Researcher: The target is a response regulator from Alphaproteobacteria: MTGPLFQKHILTVEDEPLVAMLLEDMLEQEGAIVVGPSMRLDQAMELAQTRKIDAAILDVNLGGQNSFALAELLKERGVPHLFVTGYGESVRSEAQTDAPILAKPFRVTEVRDVLVRLLSETAGR

The starting nanobody, numbered sequentially, is: QVQLQESGGGLVQAGGSLRLSCAASGTLYFILASGWYRQAPGKEREFVATISINGRTNYADSVKGRFTISRDNAKNTVYLQMNSLKPEDTAVYYCAVIPNLGADLRYWGQGTQVTVSS

The predicted pose of the binder on its target:
Amino acid sequence: MTGPLFQKHILTVEDEPLVAMLLEDMLEQEGAIVVGPSMRLDQAMELAQTRKIDAAILDVNLGGQNSFALAELLKERGVPHLFVTGYGESVRSEAQTDAPILAKPFRVTEVRDVLVRLLSETAGR
Amino acid sequence: QVQLQESGGGLVQAGGSLRLSCAASGTLYFILASGWYRQAPGKEREFVATISINGRTNYADSVKGRFTISRDNAKNTVYLQMNSLKPEDTAVYYCAVIPNLGADLRYWGQGTQVTVSS
Repeated sequence: MTGPLFQKHILTVEDEPLVAMLLEDMLEQEGAIVVGPSMRLDQAMELAQTRKIDAAILDVNLGGQNSFALAELLKERGVPHLFVTGYGESVRSEAQTDAPILAKPFRVTEVRDVLVRLLSETAGR
Repeated sequence: QVQLQESGGGLVQAGGSLRLSCAASGTLYFILASGWYRQAPGKEREFVATISINGRTNYADSVKGRFTISRDNAKNTVYLQMNSLKPEDTAVYYCAVIPNLGADLRYWGQGTQVTVSS
């Protein structure tokens, strides 16, 4: 079945194995191609520089490091992204970002819907 | 609420086997993902194995080839078969689940002690 995420390359950066697996399952069910999942910032930065990526899902905290440098790299390359966090609105003021933020706990359908919107906005430009 | 009942821990000699069980109960839920984590004294908790409702599995490198995670959806139970046990596997083993209520909404059991003597 083809949907809006079909064959889109989605970078997934999440350091909790249960959450990463759940996101991977949702993306594969939607027909997307998962890049990662990566649990480490250095690995995620390498993937962002070397792989085709249509959009990204970024956990704010990766084992005590934030993902803001990765988000800036993706922005510079025109790759839309969203943040997933337990910290909520503080991400906007600290990162100075317009990217969508989903607080944990989130439903995988919320992630799917944000990705669809991000890809639609990019394509319509 | 999801309630988790762990069983199967104990004392075993190196090279032996144990099978851990984690039965989930509670009202009106489906388990989207389940996992086993462990914590040895003085160390941080580490993941051991995870399994999704769709059968995707993941293992820590230290247990690959020796441990197998599986599930019985009819019983809402996840298992960890632990073979070729080593003293380094000594830890409290915790079951964790993500029900269909949210991706980071994780429920934990109380833990079961696994002790591997040399």

Modeller: Every structure and outcome here is a computed prediction, not a laboratory measurement.

Researcher: What do G102L and R106L do in the binder's CDR3?

Modeller: Predicted binding is about the same, so the starting design remains the incumbent, the best so far. Leu102 rests against target Pro105. Leu106 gives up arginine's salt bridge to target Glu16 and packs against Glu16 and Leu18, while binder Asn100 loses its backbone hydrogen bond to target Arg107. Gains and losses may cancel.

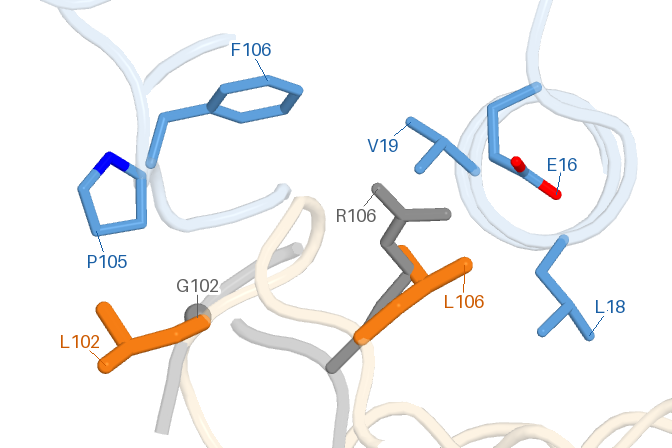
R106L and G102L near target Glu16, Leu18 and Pro105, with old side chains gray, new ones orange and target residues blue. Throughout, dashed lines are the polar contacts of just the one model drawn; a bond that most other predictions lack is treated as absent in the text.

Researcher: What about S52N in CDR2 with N100R in CDR3?

Modeller: The variant is predicted to bind far worse. Asn52 keeps serine's contacts with target Met21 and Asp25, but Arg100 only grazes target Arg107, losing the backbone hydrogen bond. Binder Arg56 also stops packing against target Met21 and Glu24. Repulsion from Arg107 or crowding in CDR2 could be responsible.

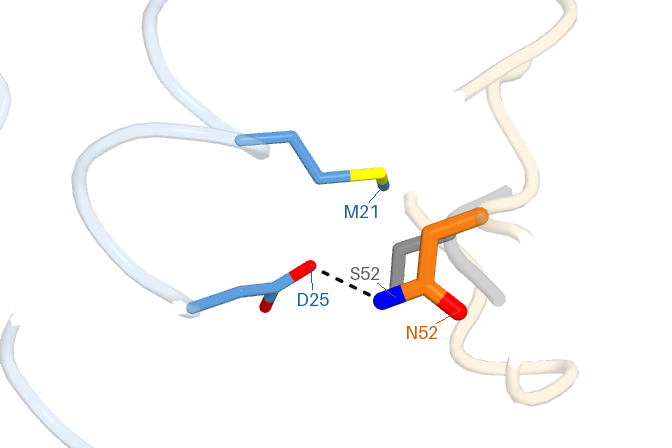
S52N beside target Met21 and Asp25.

Researcher: And S34W with G35I in CDR1?

Modeller: They are predicted to diminish binding sharply. The original serine and glycine barely reach target Leu18, and the variant has no reliable pose. There may be too little room for this much bulk.

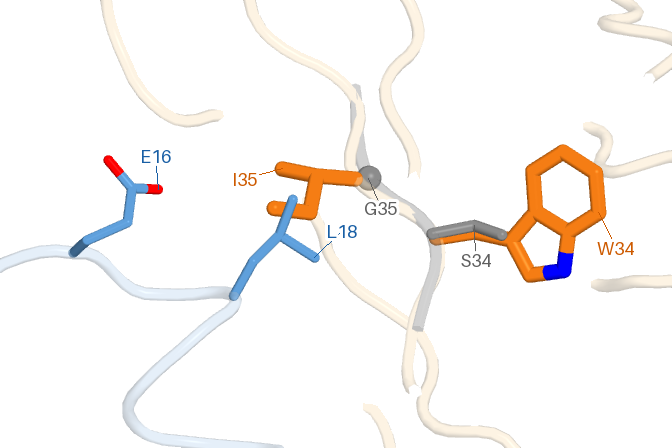
G35I and S34W near target Glu16 and Leu18, with the variant laid onto the earlier pose.

Researcher: How does G35V fare with L105E in CDR3?

Modeller: This too is predicted to bind far worse. Gly35 only brushes target Leu18, binder Leu105 has no consistent contact, and the variant cannot be placed with confidence. Both variants that replace Gly35 suffer, hinting at a tight space, though neither isolates that mutation.

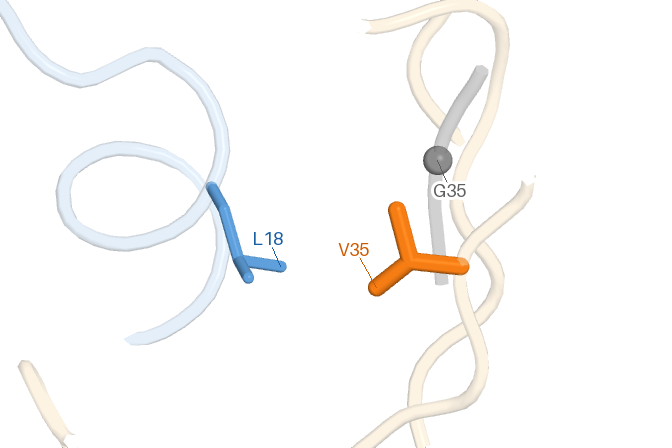
G35V near target Leu18.

Researcher: What happens with S34A in CDR1 and D104Y in CDR3?

Modeller: Predicted binding hardly moves. Ala34, like serine, skims target Leu18. Tyr104 trades aspartate's packing on target Lys104 and Pro105 for Leu22, Phe106 and Val108, with backbone hydrogen bonds to Tyr87 and Phe106. Binder Asn100 and Ala103 lose their backbone bonds, so the loop seems to exchange one grip for another.

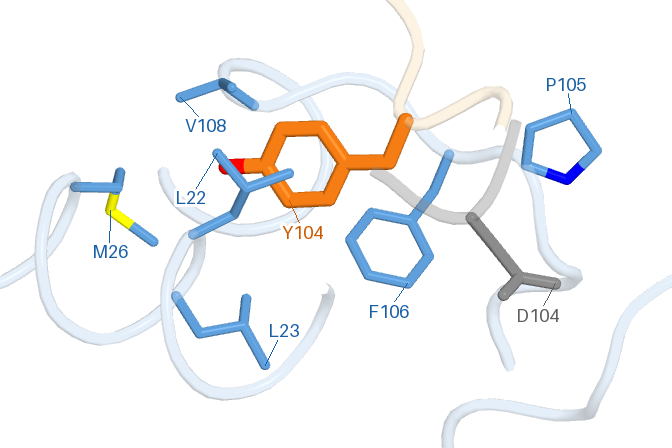
D104Y among target Leu22, Pro105, Phe106 and Val108, with the old binder laid onto the new pose.

Researcher: And D104A alone?

Modeller: It is predicted to boost binding, and this variant becomes the incumbent. Aspartate's packing on target Lys104 and Pro105 goes, and Ala104 takes over from Ala103 the backbone-to-backbone hydrogen bond with target Phe106. Binder Ala103 and Leu105 now pack against Pro105, although Asn100 loses its bond to target Arg107. A small, uncharged residue probably settles more easily against this largely nonpolar patch.

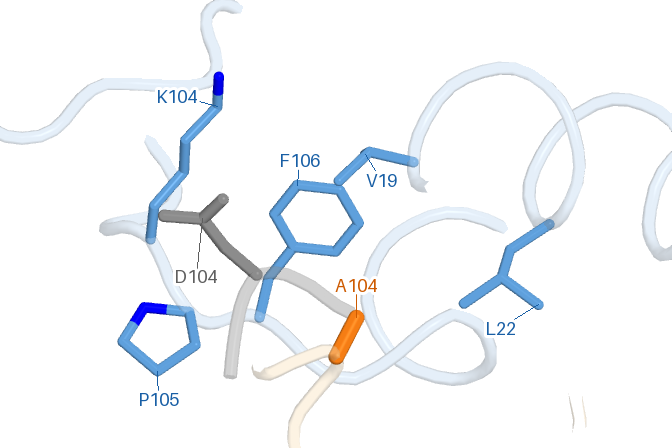
D104A near target Lys104, Pro105 and Phe106.

Researcher: What does N54F do in CDR2?

Modeller: It leaves predicted binding about level. Asparagine's hydrogen bond to target Asp25 gives way to ring packing against Asp25 and Gln29, apparently an even trade.

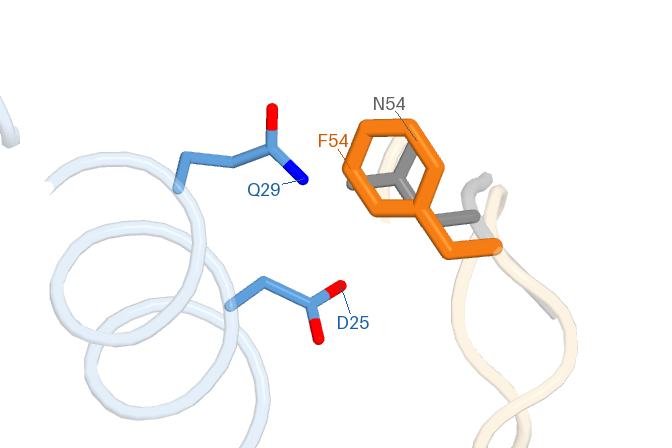
N54F beside target Asp25 and Gln29.

Researcher: How about A103L in CDR3?

Modeller: The variant is predicted to bind worse. Alanine packs against target Pro105, whereas leucine only grazes Phe106, and binder Asn54 loses its bond to target Asp25. The larger side chain seems to find no seat in the loop as it stands.

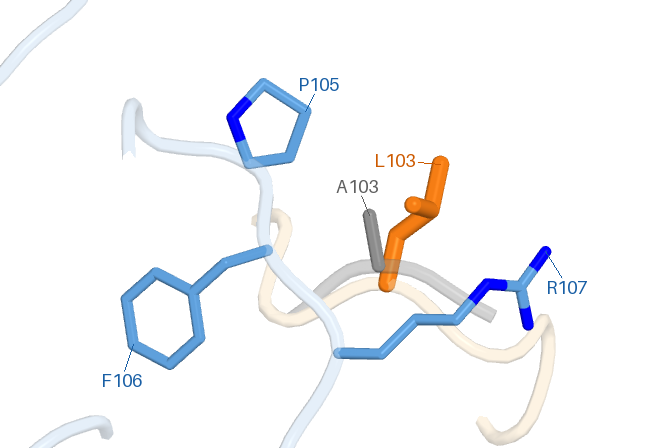
A103L near target Pro105, Phe106 and Arg107.

Researcher: And I51V in CDR2?

Modeller: No real change in binding is predicted. Both side chains scarcely reach target Met21, so trimming one carbon probably costs little.

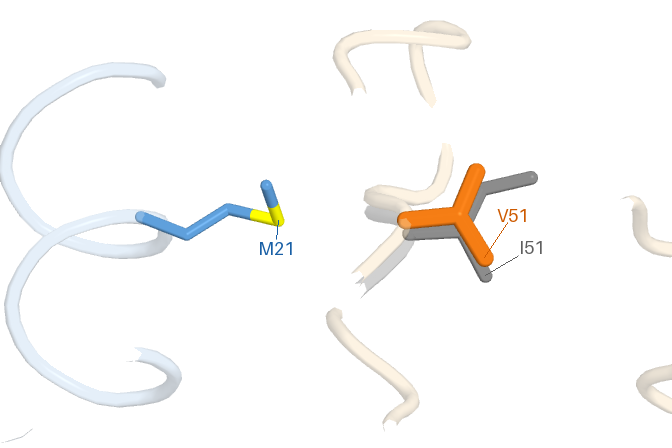
I51V near target Met21.

Researcher: What comes of G102R in CDR3?

Modeller: It is predicted to diminish binding greatly. Glycine just brushes target Arg107, while arginine packs against Pro105 and binder Ala103 loses its own contact there. The loop may depend on glycine's flexibility, and a positive charge near Arg107 could add a penalty.

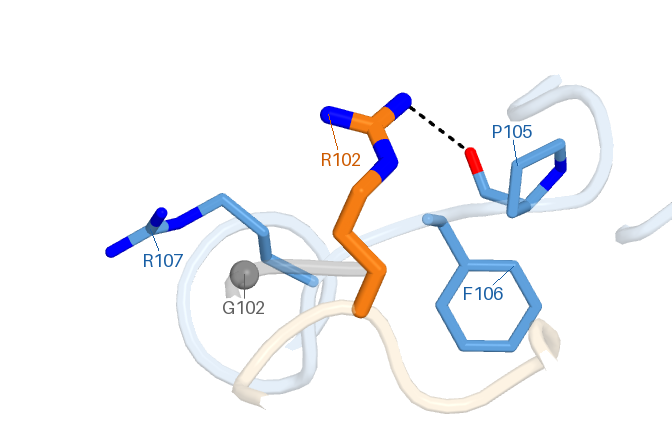
G102R near target Pro105, Phe106 and Arg107.

Researcher: What if A103L and R106L come together?

Modeller: The pair is predicted to boost binding, giving a new incumbent that also carries D104A. Leu103 extends alanine's contact with target Pro105 to Phe106 and Arg107, and binder Ala104 gains packing on Phe106. Leu106 stays against target Glu16 and Leu18 without the salt bridge. Since A103L alone does worse, replacing Arg106 may let the loop seat Leu103.

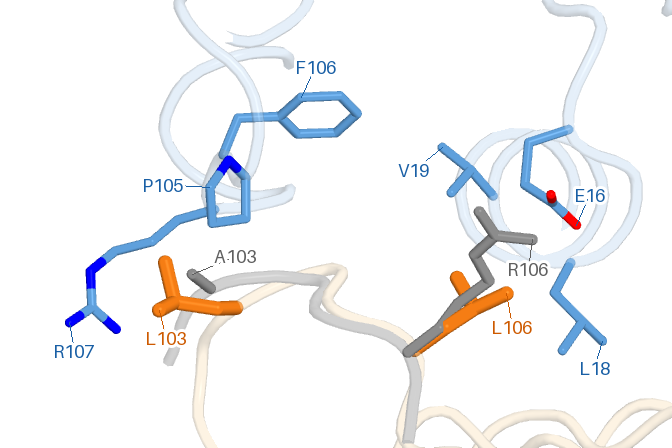
A103L and R106L with target Glu16, Leu18, Pro105, Phe106 and Arg107.

Researcher: How do S52A in CDR2 and L105Y in CDR3 compare?

Modeller: That variant is predicted to bind worse. Ala52 still touches target Met21 but has no hydroxyl for Asp25. Binder Asn54 also loses its bond to Asp25, and Arg56 its packing on Met21. Tyr105 sits against target Pro105 as leucine does. A looser CDR2 is plausible, but either mutation could be the cause.

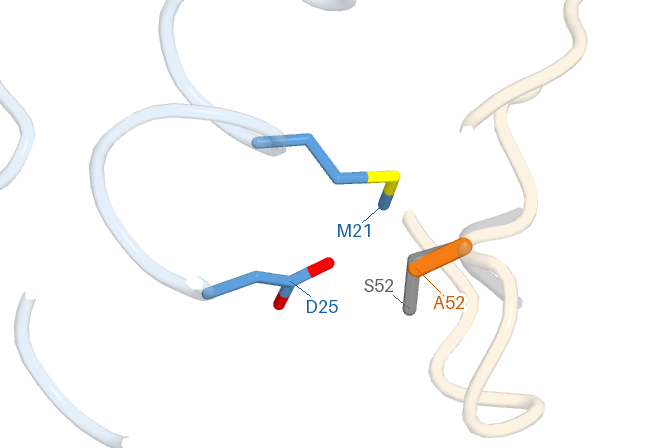
S52A beside target Met21 and Asp25.

Researcher: And S34V in CDR1 with L105D in CDR3?

Modeller: Together they are predicted to diminish binding. Val34 remains marginal to target Leu18, while Asp105 keeps the contact with target Pro105 and adds a hydrogen bond to Tyr87. Binder Thr50 and Ala104 gain packing, but Asn54 and Arg56 each lose a contact. These mixed changes don't clearly explain the result.

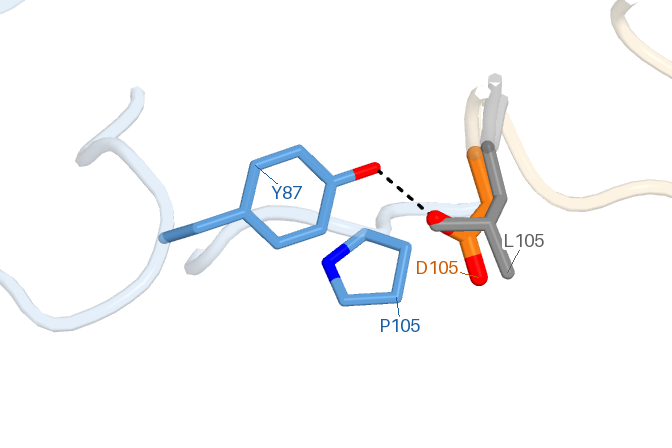
L105D beside target Tyr87 and Pro105.

Researcher: What does G102L do by itself?

Modeller: It is predicted to bind far worse. Glycine lies lightly against target Phe106, Arg107 and Val108. Leucine only brushes Arg107, and binder Leu103 comes off target Pro105 and Phe106. G102L was tolerated alongside R106L in the starting design, so the need for glycine may arise with the rearranged CDR3.

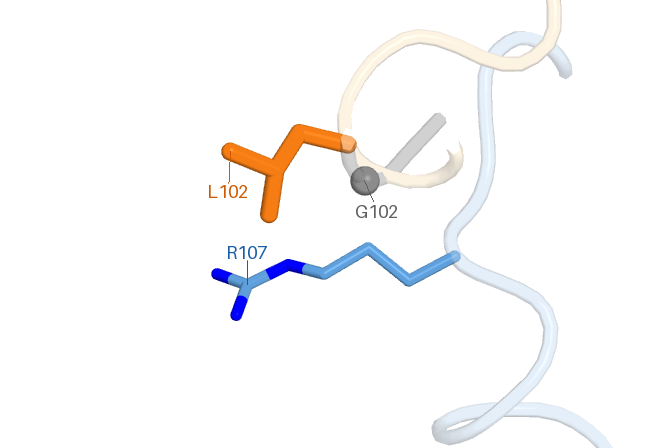
G102L near target Arg107.

Researcher: And N54F on this incumbent?

Modeller: Again, predicted binding is essentially unchanged. Packing against target Asp25 and Gln29 replaces the hydrogen bond to Asp25, suggesting that this position accepts either chemistry.

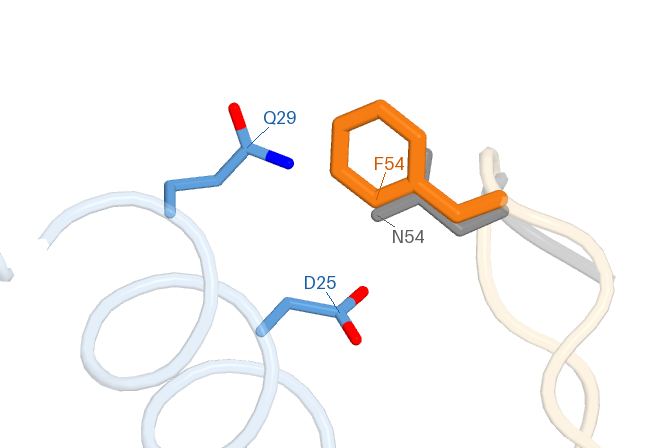
N54F next to target Asp25 and Gln29.

Researcher: What about R56K in CDR2?

Modeller: The variant is predicted to bind about as well. Lysine keeps the salt bridges to target Glu24, Asp25 and Glu28. It loses arginine's packing on Met21 and Glu24, and binder Ser52 and Asn54 lose their bonds to Asp25. The positive charge seems to matter more than those contacts.

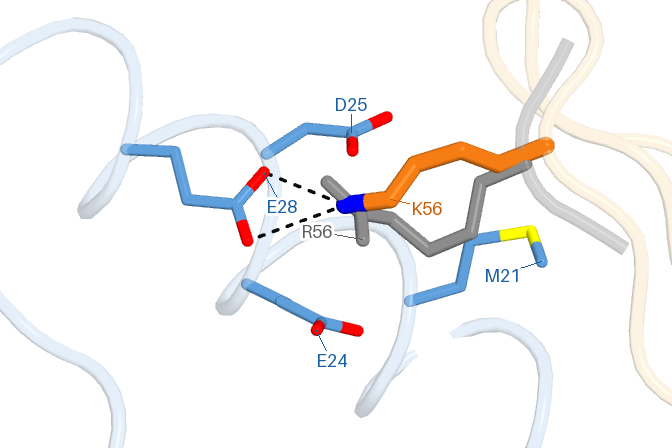
R56K with target Met21, Glu24, Asp25 and Glu28.

Researcher: How does S52T in CDR2 fare with I98A in CDR3?

Modeller: The pair is predicted to diminish binding severely. In the incumbent, Ser52 meets target Met21 and Asp25, and Ile98 packs against Leu18, Val19 and Leu22. The variant has no dependable pose. Shrinking Ile98 plausibly hollows out the hydrophobic core of the interface, though threonine could contribute.

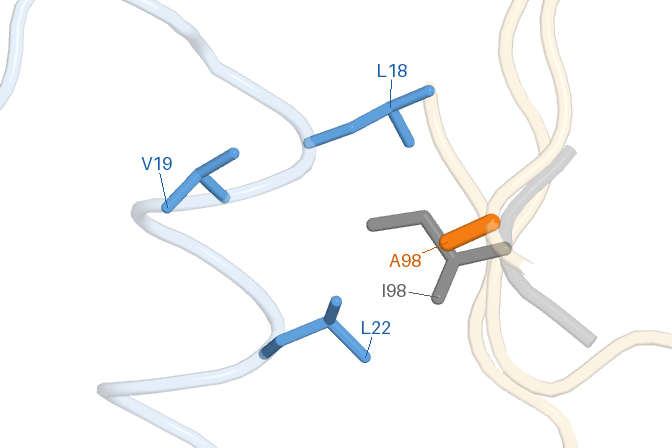
I98A near target Leu18, Val19 and Leu22.

Researcher: And A33V in CDR1 with T50S in CDR2?

Modeller: This variant is predicted to bind better and becomes the incumbent. Where alanine barely reaches the target helix, Val33 packs against Leu18, Met21 and Leu22. Ser50 keeps threonine's contact with Met21 but releases Leu18. The smaller serine may make room for valine, though their effects cannot be separated.

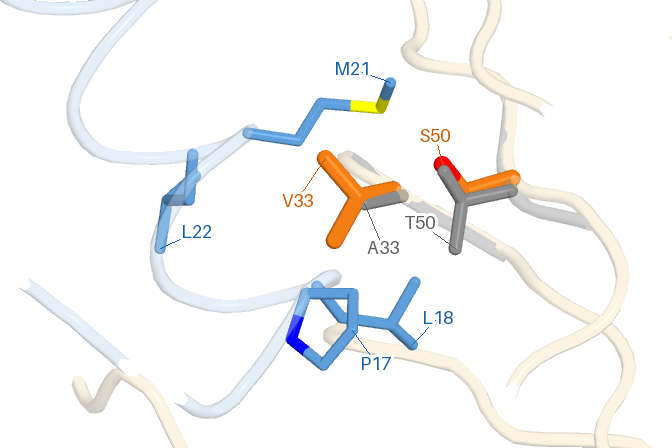
T50S and A33V with target Pro17, Leu18, Met21 and Leu22.

Researcher: Which design is best overall?

Modeller: That one, carrying A33V, T50S, A103L, D104A and R106L. It is predicted to bind far better than the start, with a confidently modelled interface: QVQLQESGGGLVQAGGSLRLSCAASGTLYFILVSGWYRQAPGKEREFVASISINGRTNYADSVKGRFTISRDNAKNTVYLQMNSLKPEDTAVYYCAVIPNLGLALLYWGQGTQVTVSS

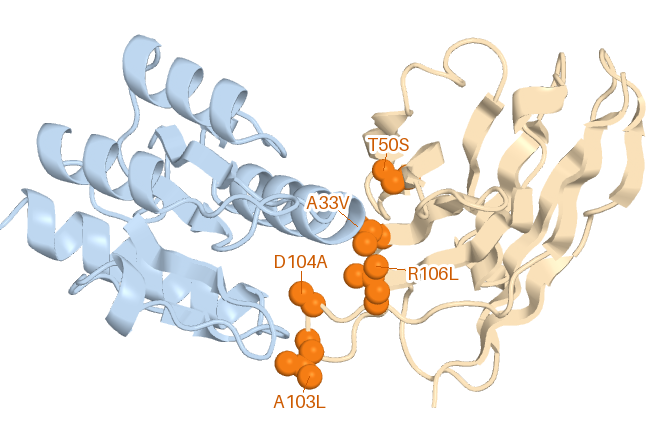
The final complex, with the target pale blue, the binder pale orange and side chains that differ from the start as orange spheres.

Researcher: What does this target want from a binder?

Modeller: The predictions favor nonpolar side chains on the target helix bearing Leu18, Val19, Met21 and Leu22, supplied by binder Leu32, Val33, Ile98 and Leu106, with a small Ser50 alongside. Framework Phe47 covers target Pro17, and Tyr37 hydrogen-bonds to Glu16. The helix's acidic Glu24, Asp25 and Glu28 suit arginine or lysine at binder position 56, with serine nearby at 52.

On the target loop from Pro105 to Arg107, they favor a small, uncharged binder residue at 104 bonding backbone to backbone, flanked by Leu105 and, when paired with Leu106, Leu103. They disfavor replacing Gly102 in this CDR3. Bulk at binder positions 34 and 35, acids at 105, arginine at 100 and a smaller residue at 98 also look best avoided, though each appears only alongside another mutation.